Student: The target is the competence protein ComK from Staphylococcus.

Target sequence: MNVTKLDQLLYLKTCTSNKISTECKYLEHTEIIPKSMKQVLYHYLEFYGRYLPLQIKVAKRLLHINKLVPIYVNQQTILFPIRPQRSPIQCYINAKHIVAMHAINNHIIIVFEQQIQLIIDAPYTLIYNKWKESLLLSHLIPLNYAID

Starting minibinder sequence: GEAELAAARAEAARVLREQGRRLVSFEASADGVRITLRVGPDSDPNAFDVEVEVPPKHLDRLIAKRLFDWRPR

Backbone model:
């Protein structure tokens, strides 16, 4: 996993191939890692001395939410989920890189820098609310906790 | 060209080695470059391979090692 380019991370998506893998889409390249989503999130967080269960607990408290909890990695990387935690297919989106969102039929198109797009079968309102929660989390964490 | 790709392969291998990773394969095509790198020593049962895909428009950054600058900000 390329943790030194984490500021360029756009999204994480479970691969639907023959084995458990995670697609890590960065602005200028893509990595396919033979690890689960949870393992990838732990690894990104460990680089910044952070721990996934604690990040979840903090976000739940600060945002007053119980489900689909955004994950604070650093100020340029706040990853929000769009699927329930028990889902075998996961997708996490970096709120800091979303440029636009468009609803088309039963899908939402999320647009990142350089016209990179991610098409998701999810309601527009869900993604918009998670985007706002993630940006709020990035504001609240420095005010309430020591971070580097 | 072939000389540029060979130089990019050599530089990628060097940069990865400095960071404790190993270049397993480096394949060029019309769709860009596909790299497989090893994370962890071969003796480690938790070692794994990562597939990296670099689009053609970013090949110049690969050659200049900018894509493989793995150091934290």
């Amino acid at each position: 996993m390329n943790v030194t380019k984490l500021d360029q991370l756009l999204y994480l998506k479970t691969c639907t191939s023959n084995k458990i893998s995670t697609e890590c889409k960065y602005l200028e390249h893509t990595e396919i890692i033979p690890k689960s989503m949870k393992q990838v999130l732990y690894h990104y967080l460990e680089f910044y001395g952070r721990y996934l269960p604690l990040q979840i607990k903090v976000a739940k408290r600060l945002l007053h939410i119980n489900k689909l909890v955004p994950i604070y990695v650093n100020q340029q990387t706040i990853l929000f989920p769009i699927r329930p935690q028990r889902s075998p297919i996961q997708c996490y989106i970096n709120a800091k890189h979303i440029v636009a969102m468009h609803a088309i039929n039963n899908h939402i198109i999320i647009v990142f820098e350089q016209q990179i797009q991610l098409i998701i079968d999810a309601p527009y309102t869900l993604i918009y609310n998670k985007w706002k929660e993630s940006l709020l989390l990035s504001h609240l964490i420095p005010l309430n906790y020591a971070i580097d | 060209g072939e000389a540029e790709l060979a130089a990019a392969r050599a530089e990628a291998a060097r940069v990865l080695r400095e960071q404790g990773r190993r270049l397993v394969s480096f394949e060029a095509s019309a769709d860009g470059v596909r790299i497989t790198l090893r994370v962890g020593p071969d003796s480690d049962p938790n070692a794994f391979d990562v597939e990296v895909e670099v689009p053609p428009k970013h090949l110049d950054r690969l050659i200049a090692k900018r894509l493989f600058d793995w150091r934290p900000r």

Tutor: All structures here are computer models, and all binding effects are predicted from them rather than measured.

Student: How does the binder fare with R21M+R61Y+D69S?

Tutor: This candidate is inferior by the score, so the starting design remains the baseline. In the binder's second helix, R61 lies against target E28 and forms a salt bridge with it, while binder R21 and D69 only graze the target. The candidate has no reliable pose. Tyrosine cannot supply the positive charge, which may matter, but the three changes cannot be separated.

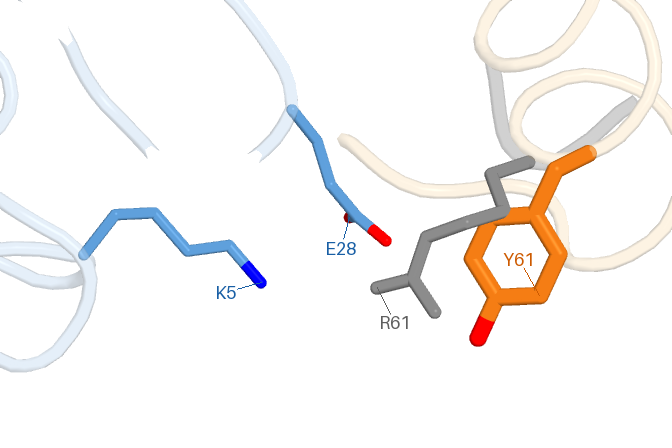
R61Y is overlaid on the baseline pose near target K5 and E28, with the old side chain gray, the new one orange and target residues blue. The close-ups each come from a single predicted structure, whose polar contacts are dashed; some don't hold up in repeat predictions, and the text doesn't count them.

Student: What about H58N?

Tutor: It is predicted to bind more tightly and becomes the baseline. Histidine at this second-helix position rests against target E28. Asparagine keeps that contact and adds a hydrogen bond to the E28 backbone, a plausible source of the gain. Elsewhere, binder L62 meets target H29, and binder W70 leaves target N2.

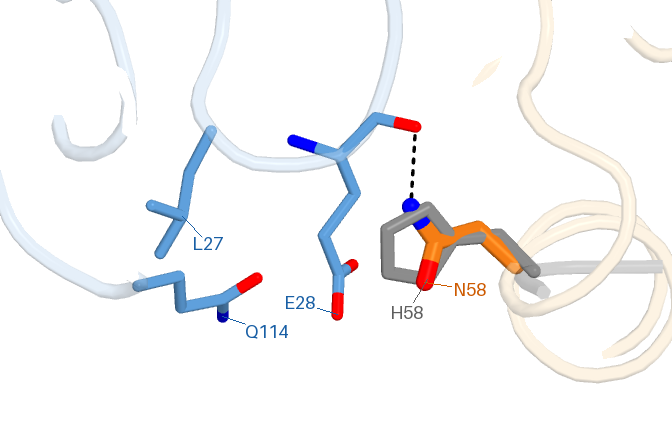
H58N is shown with target L27, E28 and Q114.

Student: What does F48A do?

Tutor: The change is predicted to be deleterious, so F48 stays. From the binder's third strand, the phenylalanine covers P34 and K35 in a target loop, whereas alanine reaches only P34. An aromatic ring fits well against proline and the hydrocarbon part of lysine, and a methyl group probably covers too little of that surface.

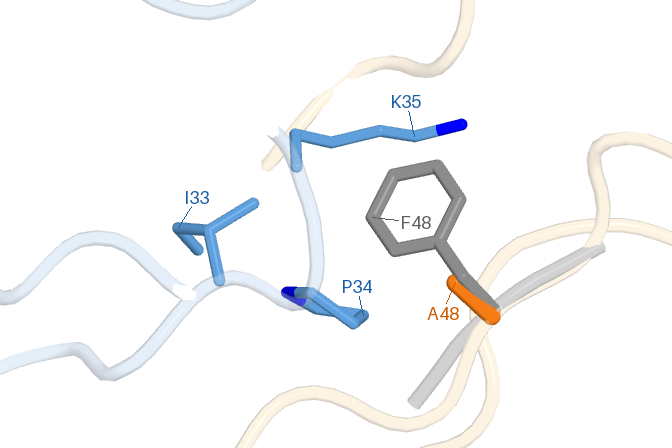
F48A is shown beside target I33, P34 and K35.

Student: And E53R+K57E+N58S?

Tutor: Together they are predicted to be neutral, and the baseline stands. Binder R53 preserves the backbone hydrogen bond to target T30 and adds contact with target I32. Serine at 58 bonds to the target E28 backbone as asparagine does. Meanwhile, position 57 loses its faint contact with target Q114, the pose shifts, and binder L62 leaves target H29. Gains and losses may cancel.

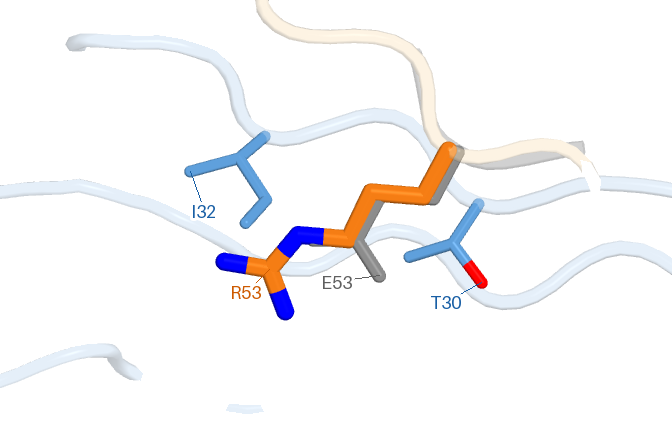
E53R appears with target T30 and I32.

Student: How does F48R+R73P compare?

Tutor: It is far inferior by the score and is set aside. It replaces both the ring lying on target P34 and K35 and the binder's terminal arginine, which only brushes target H43 and E46. Given the alanine result, losing the ring is a reasonable suspect, but there is no dependable pose to confirm that.

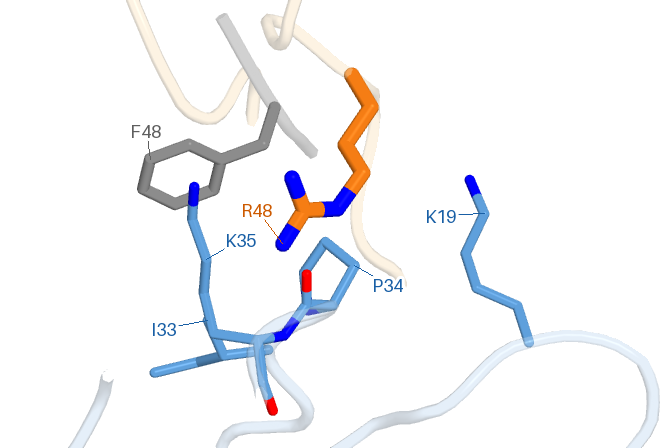
F48R is overlaid on the baseline pose near target K19, I33, P34 and K35.

Student: What happens with V50I?

Tutor: This change is predicted to be beneficial and is carried forward. Both valine and isoleucine sit against target I33 from the binder's third strand. Isoleucine retains the branched shape that suits a strand and adds a carbon, so it may fill the same hydrophobic contact more completely.

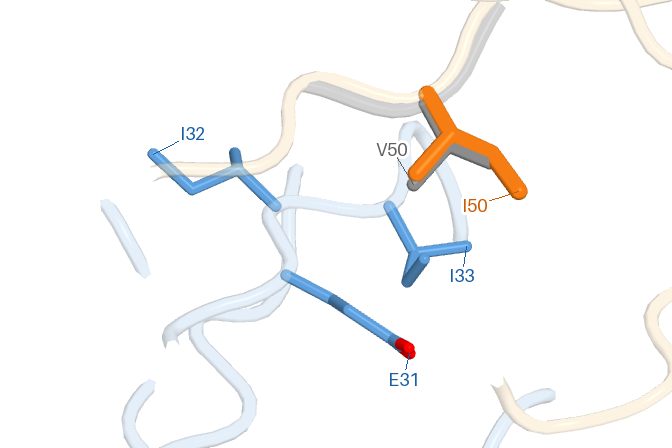
V50I is shown with target E31, I32 and I33.

Student: What is the prediction for F48W+V54K?

Tutor: The candidate is predicted to bind much more weakly, and neither change is kept. In the baseline, binder F48 covers target P34 and K35, and binder V54 lightly touches target E28 and H29. A bulkier ring or a new charge could be responsible, but the model cannot place this binder with confidence.

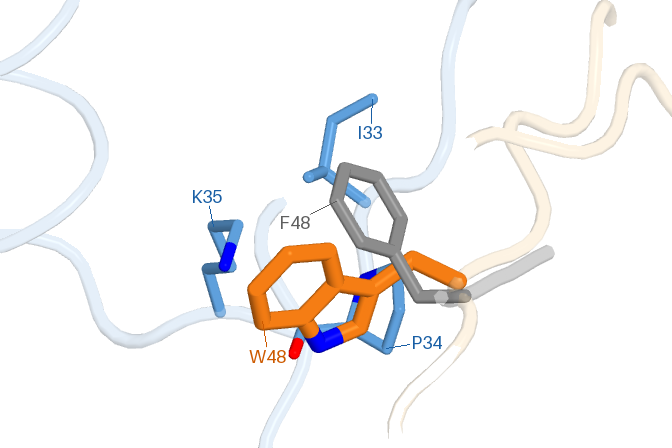
F48W is laid onto the baseline pose beside target I33, P34 and K35.

Student: And I50E alone?

Tutor: It is predicted to be strongly deleterious, so I50 remains. No trustworthy pose emerges. The isoleucine's partner is the nonpolar target I33, and burying a carboxylate there would strip it of water without compensation. Together with V50I, this suggests that the position needs a hydrophobic side chain.

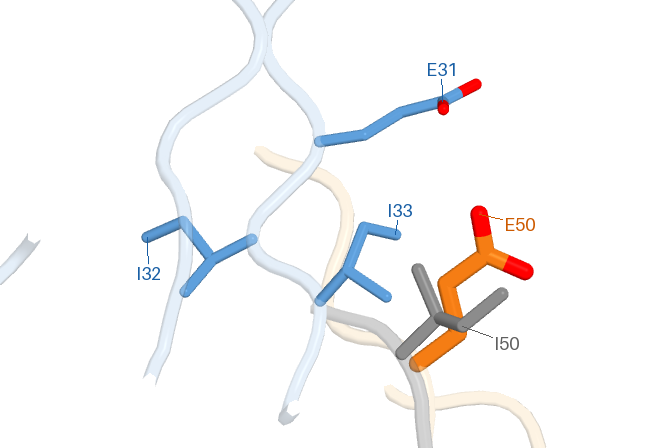
I50E is laid onto the baseline pose near target E31, I32 and I33.

Student: Where does F48D+E51N+K57Y land?

Tutor: It is far inferior by the score, leaving the baseline as it is. Binder E51 pairs its backbone with target I32 and also leans on that residue, while binder K57 skims target Q114. Aspartate at 48 removes the ring from target P34 and K35. Without a credible pose, the loss cannot be assigned to one change.

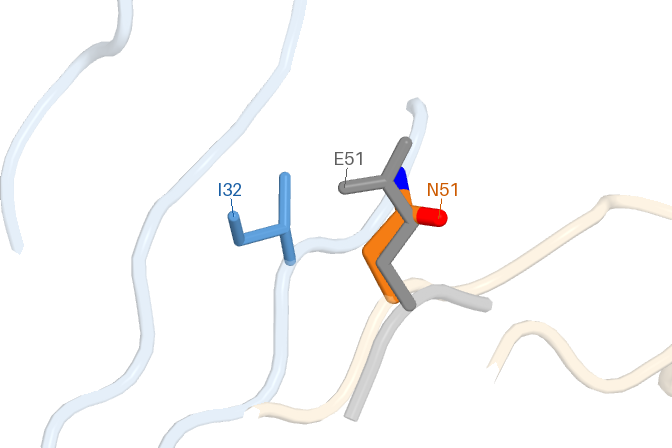
E51N is overlaid on the baseline pose next to target I32.

Student: How about E51I+P55E?

Tutor: This pair is predicted to bind more tightly, and both changes enter the baseline. Binder I51 keeps the backbone hydrogen bond and packing with target I32, now offering it a nonpolar neighbor. Loop position 55 gives up marginal contact with target E28 and H29. Binder V54 and L67 gain contacts with target H29 and K5, respectively, while binder K65 loses a salt bridge to target E28. The facing isoleucines may explain the gain, though neither change is isolated.

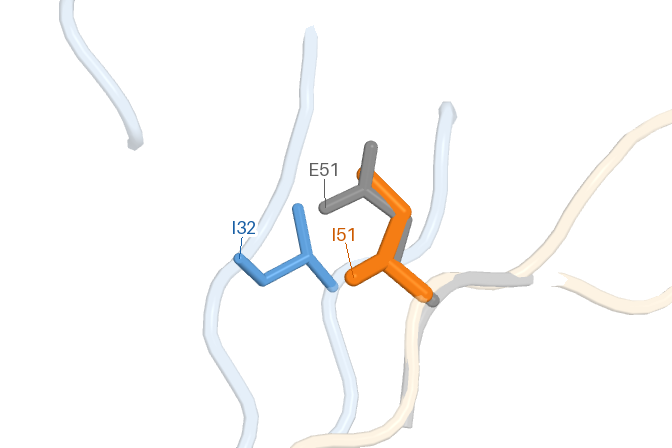
E51I is shown against target I32.

Student: What does L62F bring?

Tutor: It is about level by the score, so L62 is retained. Either side chain reaches target H29 from the second helix. Binder K65 regains its salt bridge with target E28, but that and the larger ring bring no clear net advantage.

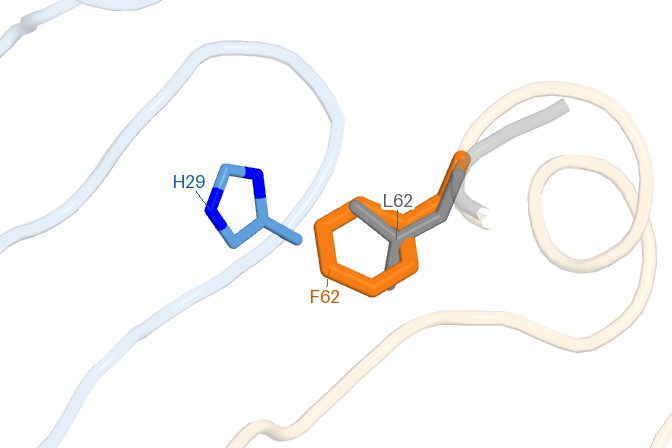
L62F is shown beside target H29.

Student: And E53Q+N58Y+R73L?

Tutor: The combination is predicted to be neutral and is not adopted. Binder Q53 maintains the backbone bond to target T30. Tyrosine at 58 still touches target E28 and adds a hydrogen bond to target Q114. At the binder's end, leucine trades a salt bridge with target E46 for nonpolar contact with target F47, perhaps an even exchange.

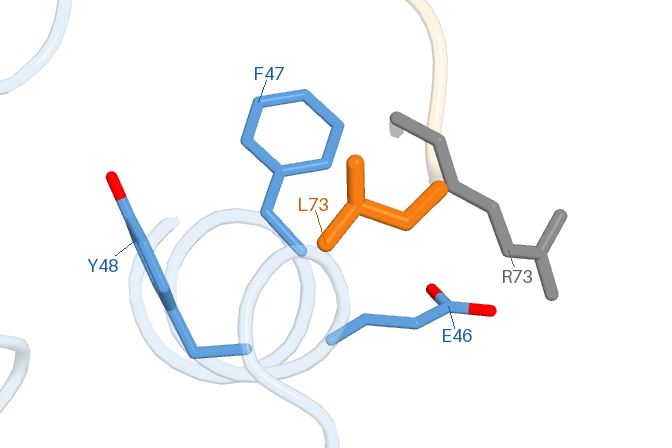
R73L appears with target E46, F47 and Y48.

Student: What follows from E53N+N58H+L62S?

Tutor: This candidate is predicted to bind more weakly, so the baseline holds. Binder N53 keeps the backbone bond to target T30, and H58 bonds to the backbone of target L27 while touching target E28. Serine at 62, however, loses target H29.

The pose also shifts. Binder V52 replaces V54 against target H29, and binder R66 takes over the salt bridge to target E28 from R61 and the backbone bond to target K5 from L67. Removing the leucine may prompt this rearrangement, but that is an inference.

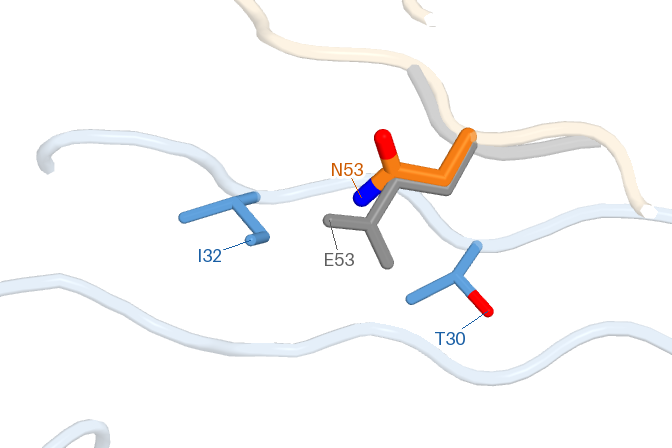
E53N is shown with target T30 and I32.

Student: What about E53D by itself?

Tutor: It is predicted to be neutral, and E53 stays. The shorter aspartate makes the same backbone-to-backbone hydrogen bond with target T30. Because that bond uses main-chain atoms, the length of the side chain probably matters little.

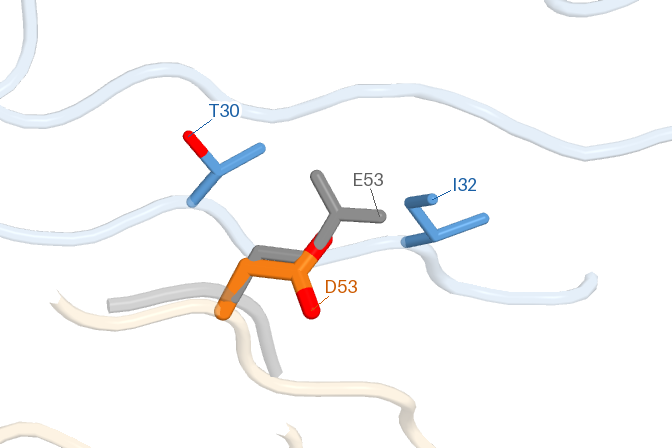
E53D is shown with target T30 and I32.

Student: And F48K+E53D?

Tutor: That pair is predicted to be strongly deleterious and is dropped. Lysine at 48 has no stable target contact, and the binder adopts a different pose, with its D53 leaving target T30 for target M101, Y124 and Y128. Since E53D alone is neutral, the comparison points to F48K, probably through loss of the contact with target P34 and K35.

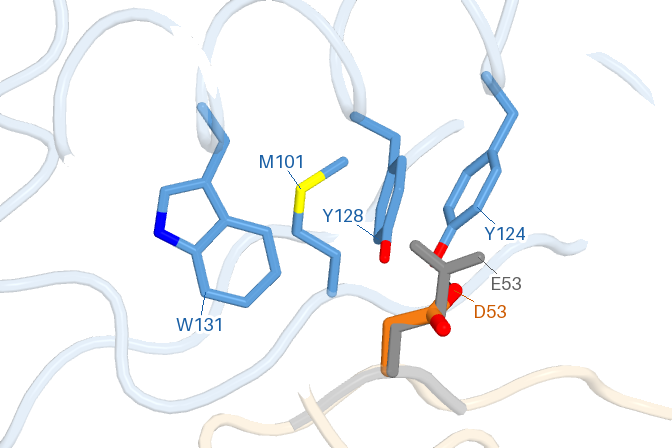
E53D is shown near target M101, Y124, Y128 and W131, with the baseline binder laid onto the new pose.

Student: How does F48S fare?

Tutor: By the score it is inferior, so phenylalanine is kept. The small, polar serine scarcely reaches target P34 and loses K35. Binder L67 also loses its backbone bond to target K5, and binder R73 its salt bridge to target E46. As with alanine, a short side chain seems unable to replace the ring.

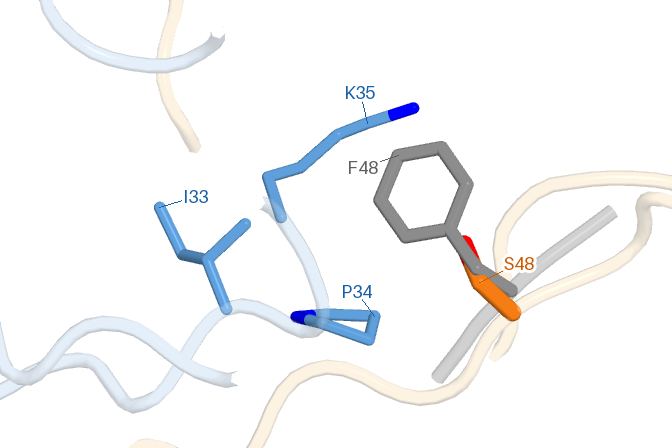
F48S appears beside target I33, P34 and K35.

Student: What comes of E53S+V54F+L67M?

Tutor: The candidate is predicted to bind more weakly and is not carried forward. Binder S53 still pairs with target T30, and F54 still meets target H29. Methionine at 67 preserves the backbone bond and packing with target K5 and reaches H29 too. The contacts do not explain the decline.

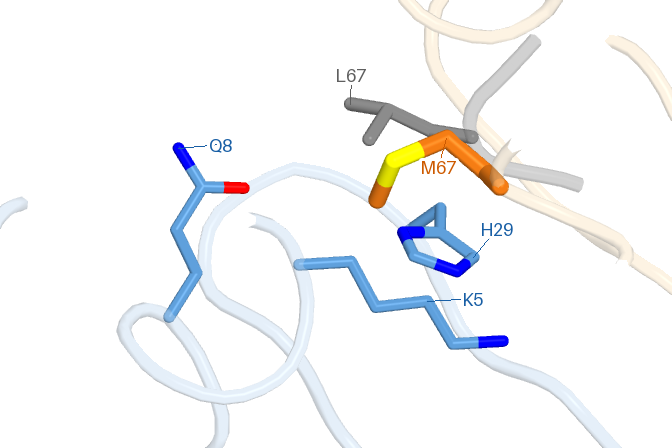
L67M is shown with target K5, Q8 and H29.

Student: And F48Q+W70Y+P72Q?

Tutor: It is far inferior by the score, and the baseline is unchanged. Binder Q48 touches target P34 but loses K35. In the binder's terminal loop, W70 lies on target I33 and H43, whereas tyrosine moves to target M1, N2 and E31, hydrogen bonding to E31. Position 72 has no lasting contact either way. The pose shifts, binder L67 moves its backbone bond from target K5 to N2, and binder R73 loses its salt bridge to target E46. Disturbing two aromatic contacts at once may account for the size of the loss.

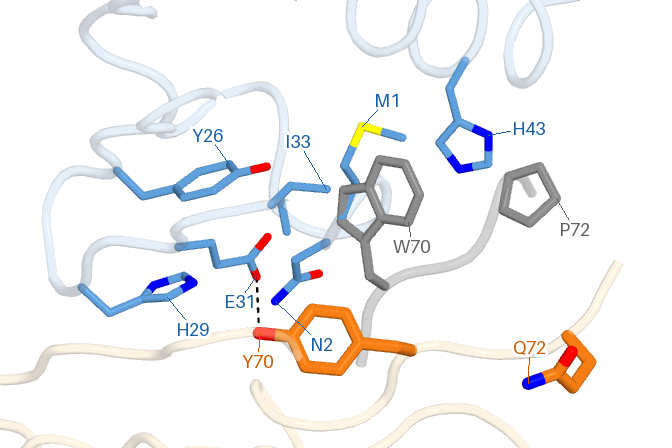
W70Y+P72Q is shown with target M1, N2, Y26, H29, E31, I33 and H43.

Student: What about N58H+K65S+F68S?

Tutor: This candidate is predicted to bind much more tightly and becomes the baseline. Binder K65 has no persistent target contact, but serine there hydrogen bonds to target K5. Binder F68 only grazes target K5 and E31, while its replacement hydrogen bonds to E31. Position 58 touches target E28 as before, and binder L67 stops packing against target K5 but keeps its backbone bond.

Small hydroxyl side chains may suit these charged partners, and removing a lysine near target K5 may ease repulsion. Still, the gain belongs to the three changes together.

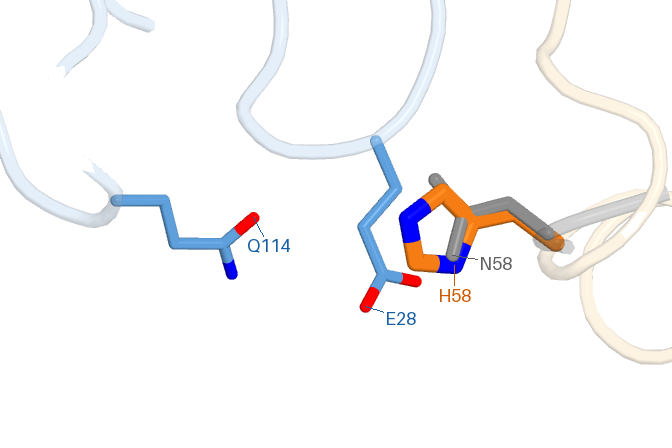
N58H is shown with target E28 and Q114.

Student: Which design is best overall?

Tutor: This latest baseline, which is far superior to the start by the score and has a confidently modelled interface. It carries V50I+E51I+P55E+K65S+F68S, with position 58 back to histidine.

Final sequence: GEAELAAARAEAARVLREQGRRLVSFEASADGVRITLRVGPDSDPNAFDIIVEVEPKHLDRLIASRLSDWRPR

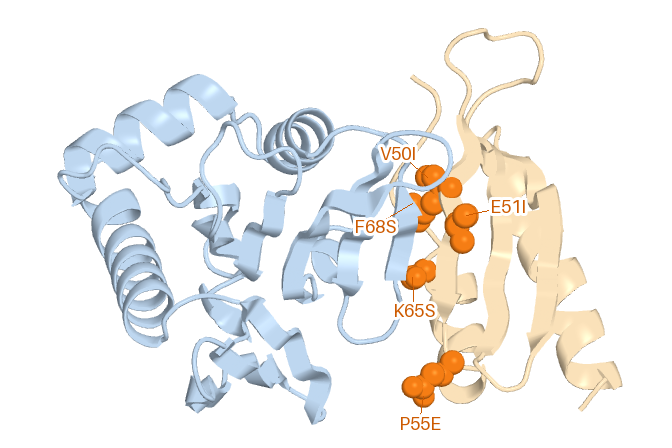
The whole final complex shows the target in pale blue, the binder in pale orange and the side chains that differ from the start as orange spheres.

Student: So what does this target want from a binder?

Tutor: The predictions favor a binder strand that pairs with target I32 and T30 through the backbones of positions 51 and 53. Along it, they favor phenylalanine at 48 against target P34 and K35, and isoleucine at 50 against target I33. Isoleucine at 51 has support as part of a pair, while 53 accepts several side chains.

Beyond the strand, the best model has binder R61 forming a salt bridge with target E28, leucine at 62 on target H29, where phenylalanine also serves, and W70 against target I33, K35, V40 and H43. Serines at 65 and 68 bond to target K5 and E31. The evidence for R61, W70 and the serines comes from combined changes, and no residue is consistently preferred at 58.

The predictions argue most clearly against replacing F48 or putting an acidic side chain at 50, and more tentatively against giving up R61, W70 or the nonpolar bulk at 62.